# Designing a minibinder for a ModE family regulator

The target is a ModE family transcriptional regulator from Burkholderiales.

Target sequence: MPSQAIDPHVRFRMRIHHDGSIAIGPGKVALLEAVRERGSISAAARHLNMSYRRAWMLIDELNRSLEMPATHAEMGGQRGGGCVLTPVGESIVALYRGIEETAYAACTAQIHALDKLLKR

Starting binder: MRTFLRIFVKDNVLIIEIYIVSDDKSTVIVFEFQVPRPGGKPLTNKDINPDVVRTVKELLKLP

Co-folded model of the target and the binder:
Amino acid sequence: MPSQAIDPHVRFRMRIHHDGSIAIGPGKVALLEAVRERGSISAAARHLNMSYRRAWMLIDELNRSLEMPATHAEMGGQRGGGCVLTPVGESIVALYRGIEETAYAACTAQIHALDKLLKR
Amino acid sequence: MRTFLRIFVKDNVLIIEIYIVSDDKSTVIVFEFQVPRPGGKPLTNKDINPDVVRTVKELLKLP
Repeated sequence: MPSQAIDPHVRFRMRIHHDGSIAIGPGKVALLEAVRERGSISAAARHLNMSYRRAWMLIDELNRSLEMPATHAEMGGQRGGGCVLTPVGESIVALYRGIEETAYAACTAQIHALDKLLKR
Repeated sequence: MRTFLRIFVKDNVLIIEIYIVSDDKSTVIVFEFQVPRPGGKPLTNKDINPDVVRTVKELLKLP
């Protein structure tokens, strides 16, 4: 990376659209990470400051877009239903974050060079 | 596979989007970079012209 003088807090997001809808994006991946850490959709939603209904709908939408689901409900959840990631869910998080990291690192210097071409 | 570039300003933030489209167009990957403009005059979409777009493609080695 070039010097810190050309690092103006660039933010990066990746979205993967499939058949006209966002199948995988930062919101759904953050939600999967929160489910993994917190053990339920309810707790994950609270961590991310979103409603339980919205969190449930995002998980449901994600799972319906996949051949194999990213989450698995656990019977007997005490706090609105237990939930864990499947191997597919773990892979989605790992691949998404890995791609994000690589893309950000590869593009940041070029993006700062572009900013310098714009009118002062 | 095809790659497209969009550059625009939204809420005084420079947005650079790179679209990668599968051959059958069923899958589109969008990489979005948001660059806040510290310490400068506000940007508008008038500052984004075809010459800026062409330069972006050259620097990023996009077609």

All structures and binding outcomes here come from prediction, not measurement.

## Mutant 1

The binder's V30->Q and Q34->D alter strand 3, whose backbone pairs at these positions with the target's R15 and R11. D47->Y replaces a helix residue touching target K119. Predicted affinity after these changes is greatly reduced. No reliable pose emerges, so the cause is unclear, and the starting design remains the incumbent, the best so far.

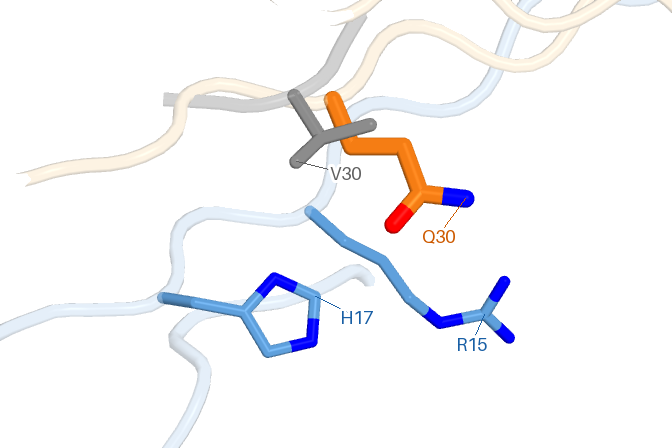
V30->Q near target R15 and H17, with the old side chain gray, the new one orange and target residues blue. Each close-up shows one of several predicted models, with close polar atoms joined by dashes; the text follows the consensus of the predictions, so the two can differ.

## Mutant 2

M1->P replaces the binder's first residue, which makes no lasting target contact. When introduced, it has essentially no effect on predicted binding. The proline also stays clear of the target, and the incumbent stands.

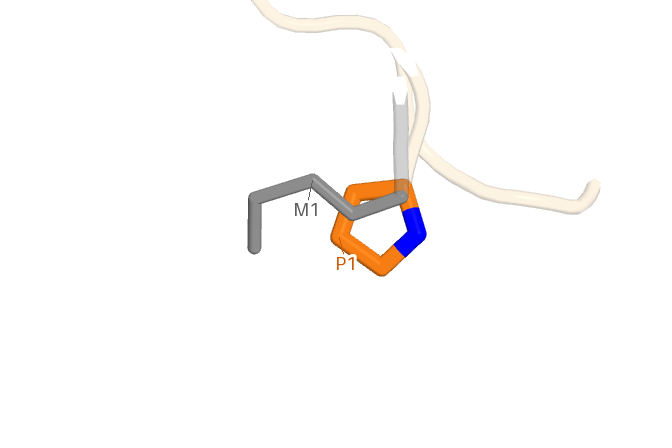
M1->P, with no target residue near enough to draw.

## Mutant 3

F33->L changes a strand 3 residue nestled against the target's strand residue F12 and helix residues A103, C107 and I111. If it is introduced, the predicted verdict is impairment. The mutant cannot be placed with confidence and is dropped. Leucine is probably too small to fill this hydrophobic site.

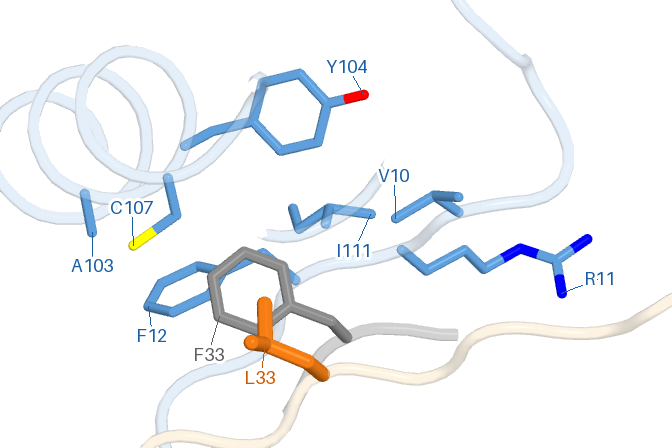
F33->L among target V10, F12, A103, Y104, C107 and I111.

## Mutant 4

R37->E and P38->L alter the loop after strand 3. R37 hydrogen-bonds to the target's K119 backbone, while P38 has no stable contact. The computed outcome, against the incumbent, is a loss. The pose is uncertain and the mutant is discarded. Glutamate cannot donate arginine's hydrogen bond, though removing proline may also loosen the loop.

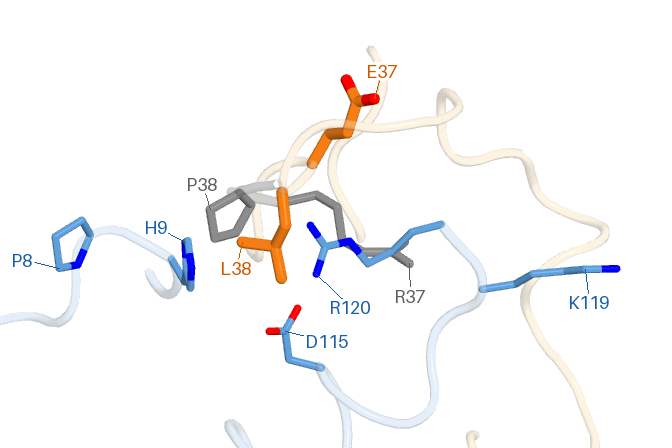
R37->E and P38->L near target H9, D115, K119 and R120.

## Mutant 5

E17->K changes a strand 2 residue that grazes target R15. F31->E changes a strand 3 residue lying against target F12, M14 and I99. Together they sharply decrease predicted affinity. No dependable pose is found, and neither is kept. Burying a carboxylate among hydrophobic groups is probably costly, and lysine may repel the target's arginine.

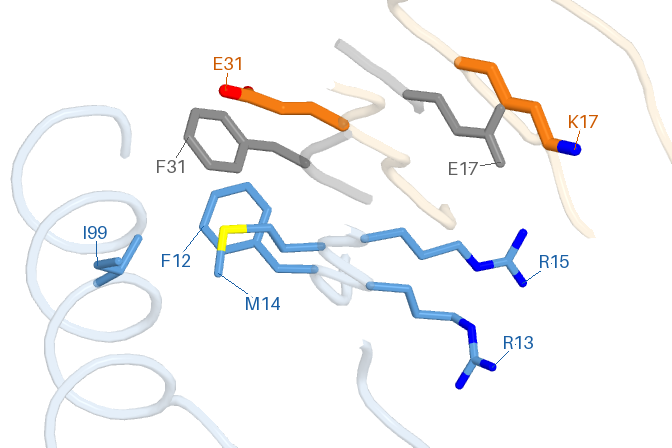
F31->E and E17->K near target F12, M14, R15 and I99.

## Mutant 6

F31->M and F33->W replace the strand 3 phenylalanines that flank target F12. For this mutant, predicted affinity rises, and it becomes the incumbent. M31 touches target F12 and M14, while W33 touches F12, C107 and I111. A larger ring beside a flexible neighbor may fit the surface better, although neither change is tested alone.

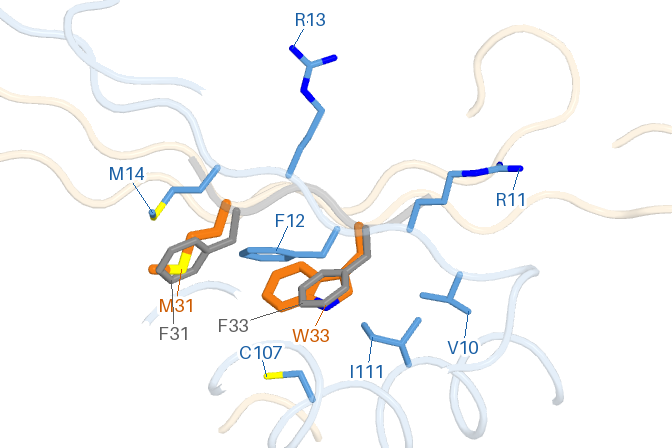
F33->W and F31->M against target F12, M14, C107 and I111.

## Mutant 7

The changes are I16->Y in strand 2, T27->S in strand 3 and K41->Q in a loop. I16 touches target L114, T27 hydrogen-bonds to H18, and K41 pairs backbones with R120. Predicted affinity afterward is much reduced, so the incumbent stays. Y16 and S27 preserve their contacts, but Q41 disengages and the binder's R37 loses its bond to target K119. A weaker hold on the target's tail may explain the decline.

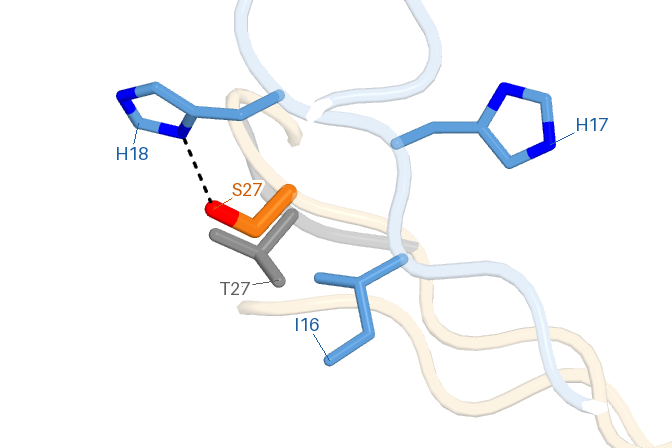
T27->S beside target I16, H17 and H18.

## Mutant 8

Q34->E alters a strand 3 residue paired with the target's R11 backbone. P42->F in the loop and N45->D in the helix replace residues without persistent contacts. When introduced, these changes improve predicted binding, and all are carried forward.

The pose shifts. E34 adds a salt bridge to target R11, D45 forms one with R13, and F42 settles against H9, V10 and R11. Acids complement this arginine-rich strand and the ring buries additional surface, so each may contribute.

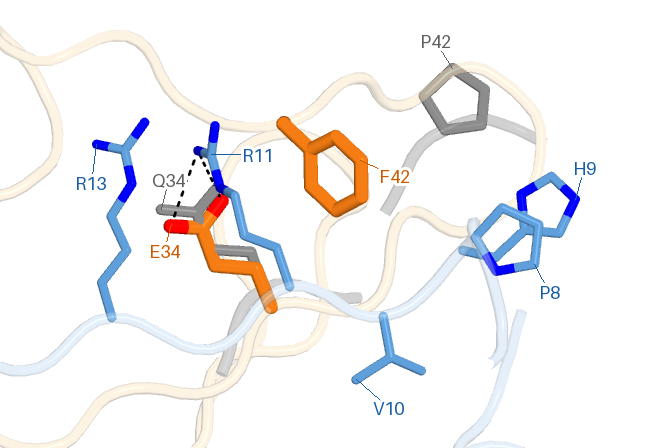
Q34->E and P42->F near target H9, V10, R11 and R13.

## Mutant 9

W33->I replaces the ring lodged between the target's strand and helix, and E34->P replaces the partner of target R11. If both are introduced, the predicted verdict is severe impairment. No credible pose remains, and both are rejected. Isoleucine probably underfills the site, while proline lacks the backbone NH used in strand pairing.

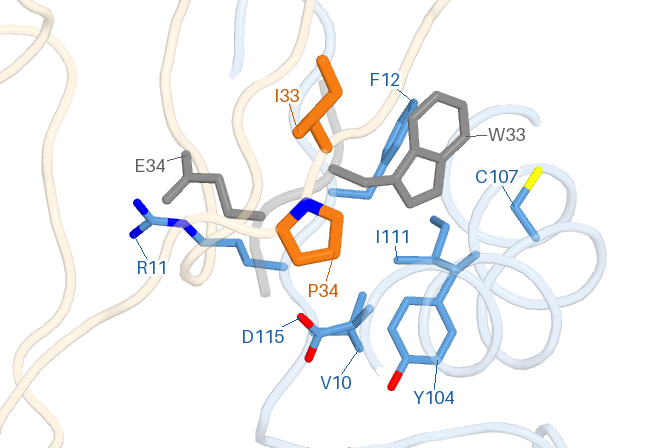
W33->I and E34->P, laid onto the earlier design's pose, near target R11, F12, C107 and I111.

## Mutant 10

V30->S changes a strand 3 residue whose backbone pairs with target R15. The computed outcome is a large loss, leaving the incumbent in place. The backbone bond survives, but the binder's F42 leaves target H9 and V10. Valine favors strand conformations more than serine does, so it may help hold the binding edge in shape.

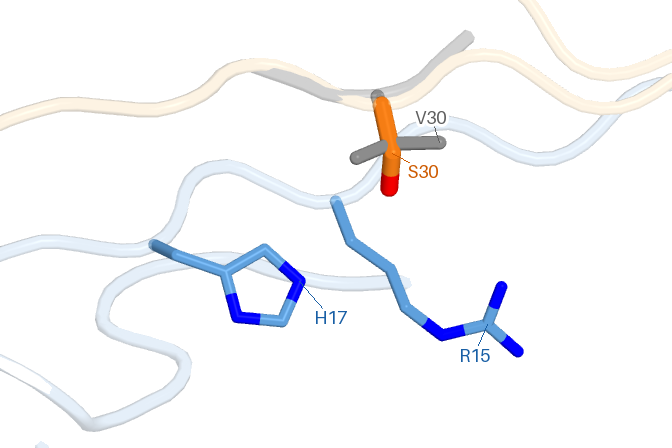
V30->S beside target R15 and H17.

## Mutant 11

T27->R and M31->F alter strand 3, where T27 bonds to target H18 and M31 touches F12 and M14. N49->F replaces a helix residue with no steady contact. These changes greatly decrease predicted affinity and are dropped. R27 and F31 retain those partners and F49 finds none, but the binder's F42 loses target H9, V10 and R11. That detachment may matter, though its cause is unclear.

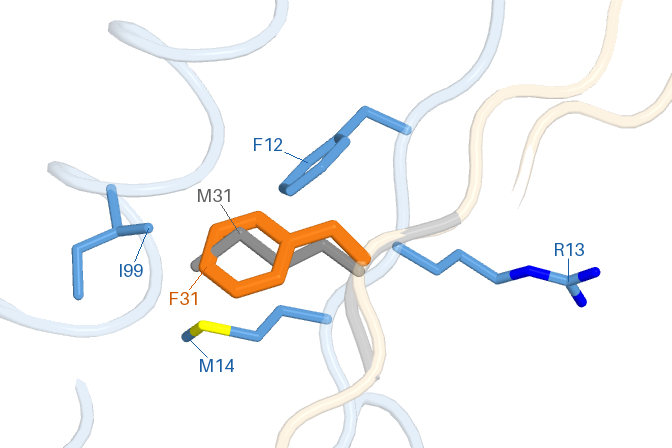
M31->F near target F12, R13, M14 and I99.

## Mutant 12

L14->F alters a strand 2 residue touching target D115 and L118. E34->Q neutralizes the acid paired with target R11, and L43->F changes a loop residue whose backbone bonds to R11. For this mutant, predicted affinity stays about level, and the incumbent is retained. F14 additionally reaches target I111 and L114, and the F43 backbone reaches R13. These gains may offset the lost salt bridge at position 34.

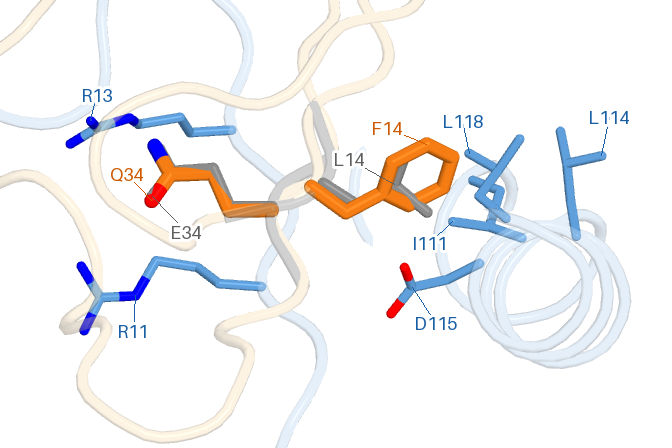
L14->F and E34->Q near target R11, I111, L114, D115 and L118.

## Mutant 13

I7->Y changes a strand 1 residue that brushes target L114. In strand 3, T27->L replaces the partner of target H18, and I29->L a residue resting on target M14 and I16. Predicted affinity after these changes is greatly reduced. The mutant has no trustworthy pose and is set aside. Losing two beta-branched residues may destabilize the strand, though the tyrosine could also be responsible.

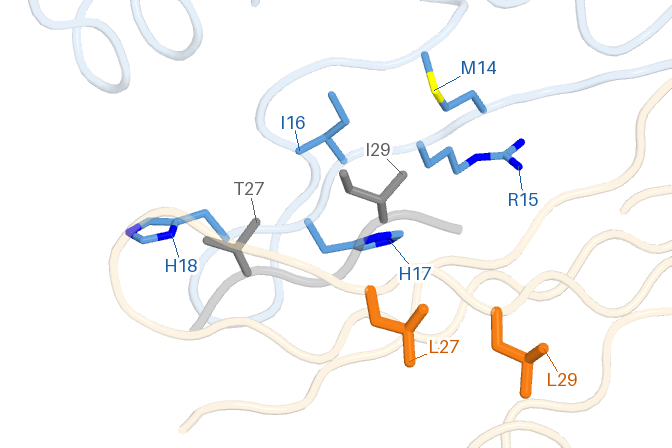
T27->L and I29->L, laid onto the earlier design's pose, near target M14, I16 and H18.

## Mutant 14

I29->L, at the contact with target M14 and I16, now accompanies the loop changes R37->D and F42->Y. R37 forms a salt bridge with target D115 and bonds to the L118 and K119 backbone, while F42 covers target H9, V10 and R11. When introduced, the changes severely impair predicted binding, and none is kept.

In a shifted pose, L29 keeps its partners, D37 loses contact and Y42 moves to target L118. The loop is the likelier cause, since aspartate would repel target D115 and the ring leaves its site.

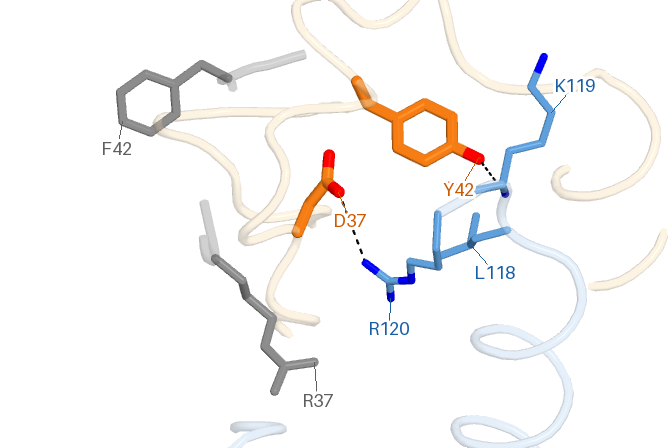
F42->Y and R37->D near target L118, K119 and R120, with the old binder laid onto the new pose.

## Mutant 15

V56->I changes a helix residue that has no consistent target contact in the incumbent. If it is introduced, the predicted verdict is improvement, and the mutant takes over. I56 rests against target H17. Its extra carbon probably closes a small gap while keeping the position hydrophobic.

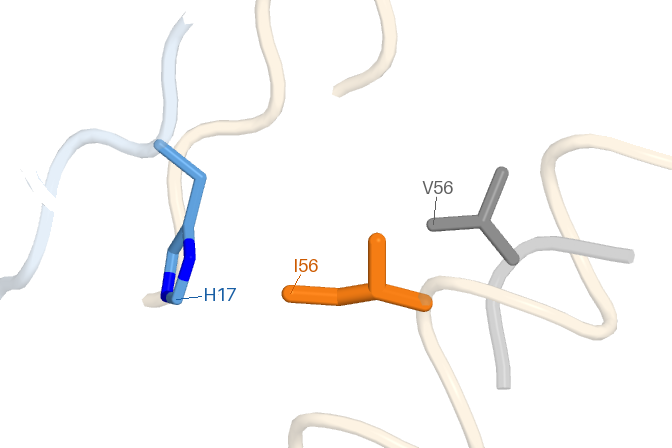
V56->I beside target H17.

## Mutant 16

N12->G alters a binder loop residue that does not engage the target. The computed outcome is a large loss, so N12 stays. G12 makes no lasting contact either, yet the binder's F42 comes away from target H9, V10 and R11. Local contacts do not explain this, but glycine may make the fold more flexible.

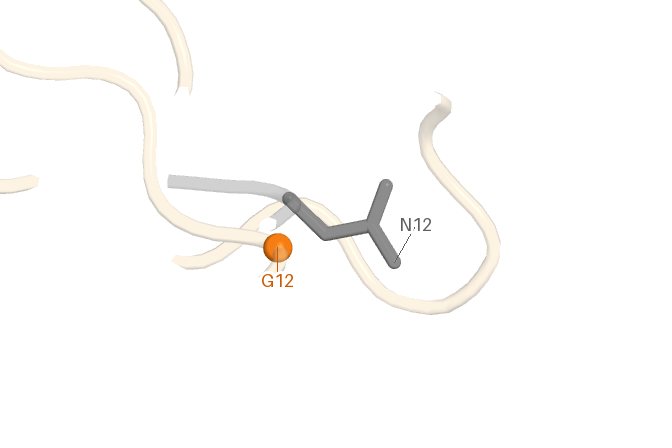
N12->G, with no target residue within drawing range.

## Mutant 17

L5->I in strand 1 and V53->D in the helix replace residues without stable target contacts. S26->T changes a loop residue hydrogen-bonded to target H18 and D19. Together they increase predicted affinity, and all are kept. I5 stays clear of the target, T26 retains only the D19 backbone pairing, and D53 grazes H17. The binder's W33 now also reaches target Y104, suggesting better seating, but no single change can be credited.

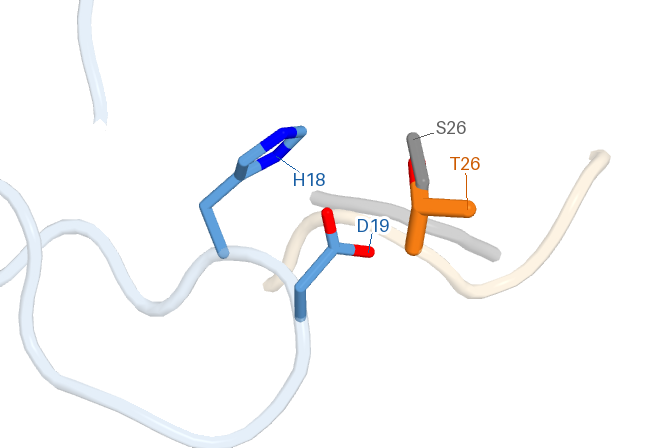
S26->T beside target H18 and D19.

## What the target wants

Mutant 17 is the best design overall, with a confidently modelled interface and far better predicted binding than the start.

Final binder: MRTFIRIFVKDNVLIIEIYIVSDDKTTVIVMEWEVPRPGGKFLTDKDINPDVDRTIKELLKLP

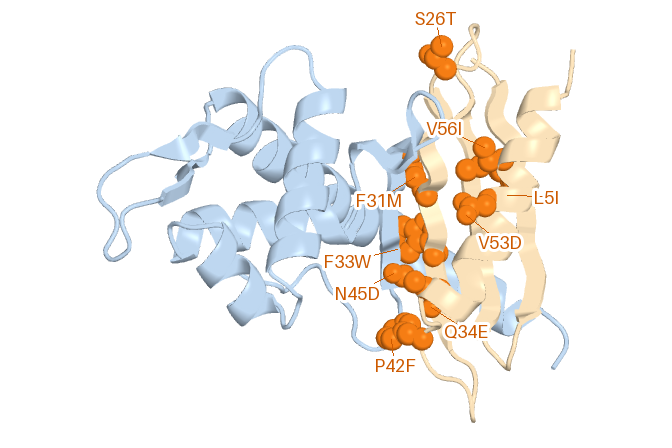
The final complex, with the target pale blue, the binder pale orange and side chains that differ from the start as orange spheres.

The predictions favor a binder whose residues 26 to 34 pair backbones with the target's R11 to D19 stretch. They favor strand-forming side chains at binder positions 27, 29 and 30, a hydrophobic one such as methionine at 31, and a large aromatic at 33 between the target's F12 and its helix.

Around that strand, the favored binder has hydrophobic residues at 14 and 16 against the target's helix and tail, arginine at 37 for target D115, phenylalanine at 42 against target H9 to R11, and isoleucine at 56 against target H17. Acids at 34 and 45 complement target R11 and R13, although the one at 34 appears replaceable.

The predictions disfavor leucine at 33, serine at 30 and glycine at 12. Less certainly, because these changes come in combinations, they also disfavor acids at 31 or 37, isoleucine at 33 and proline at 34.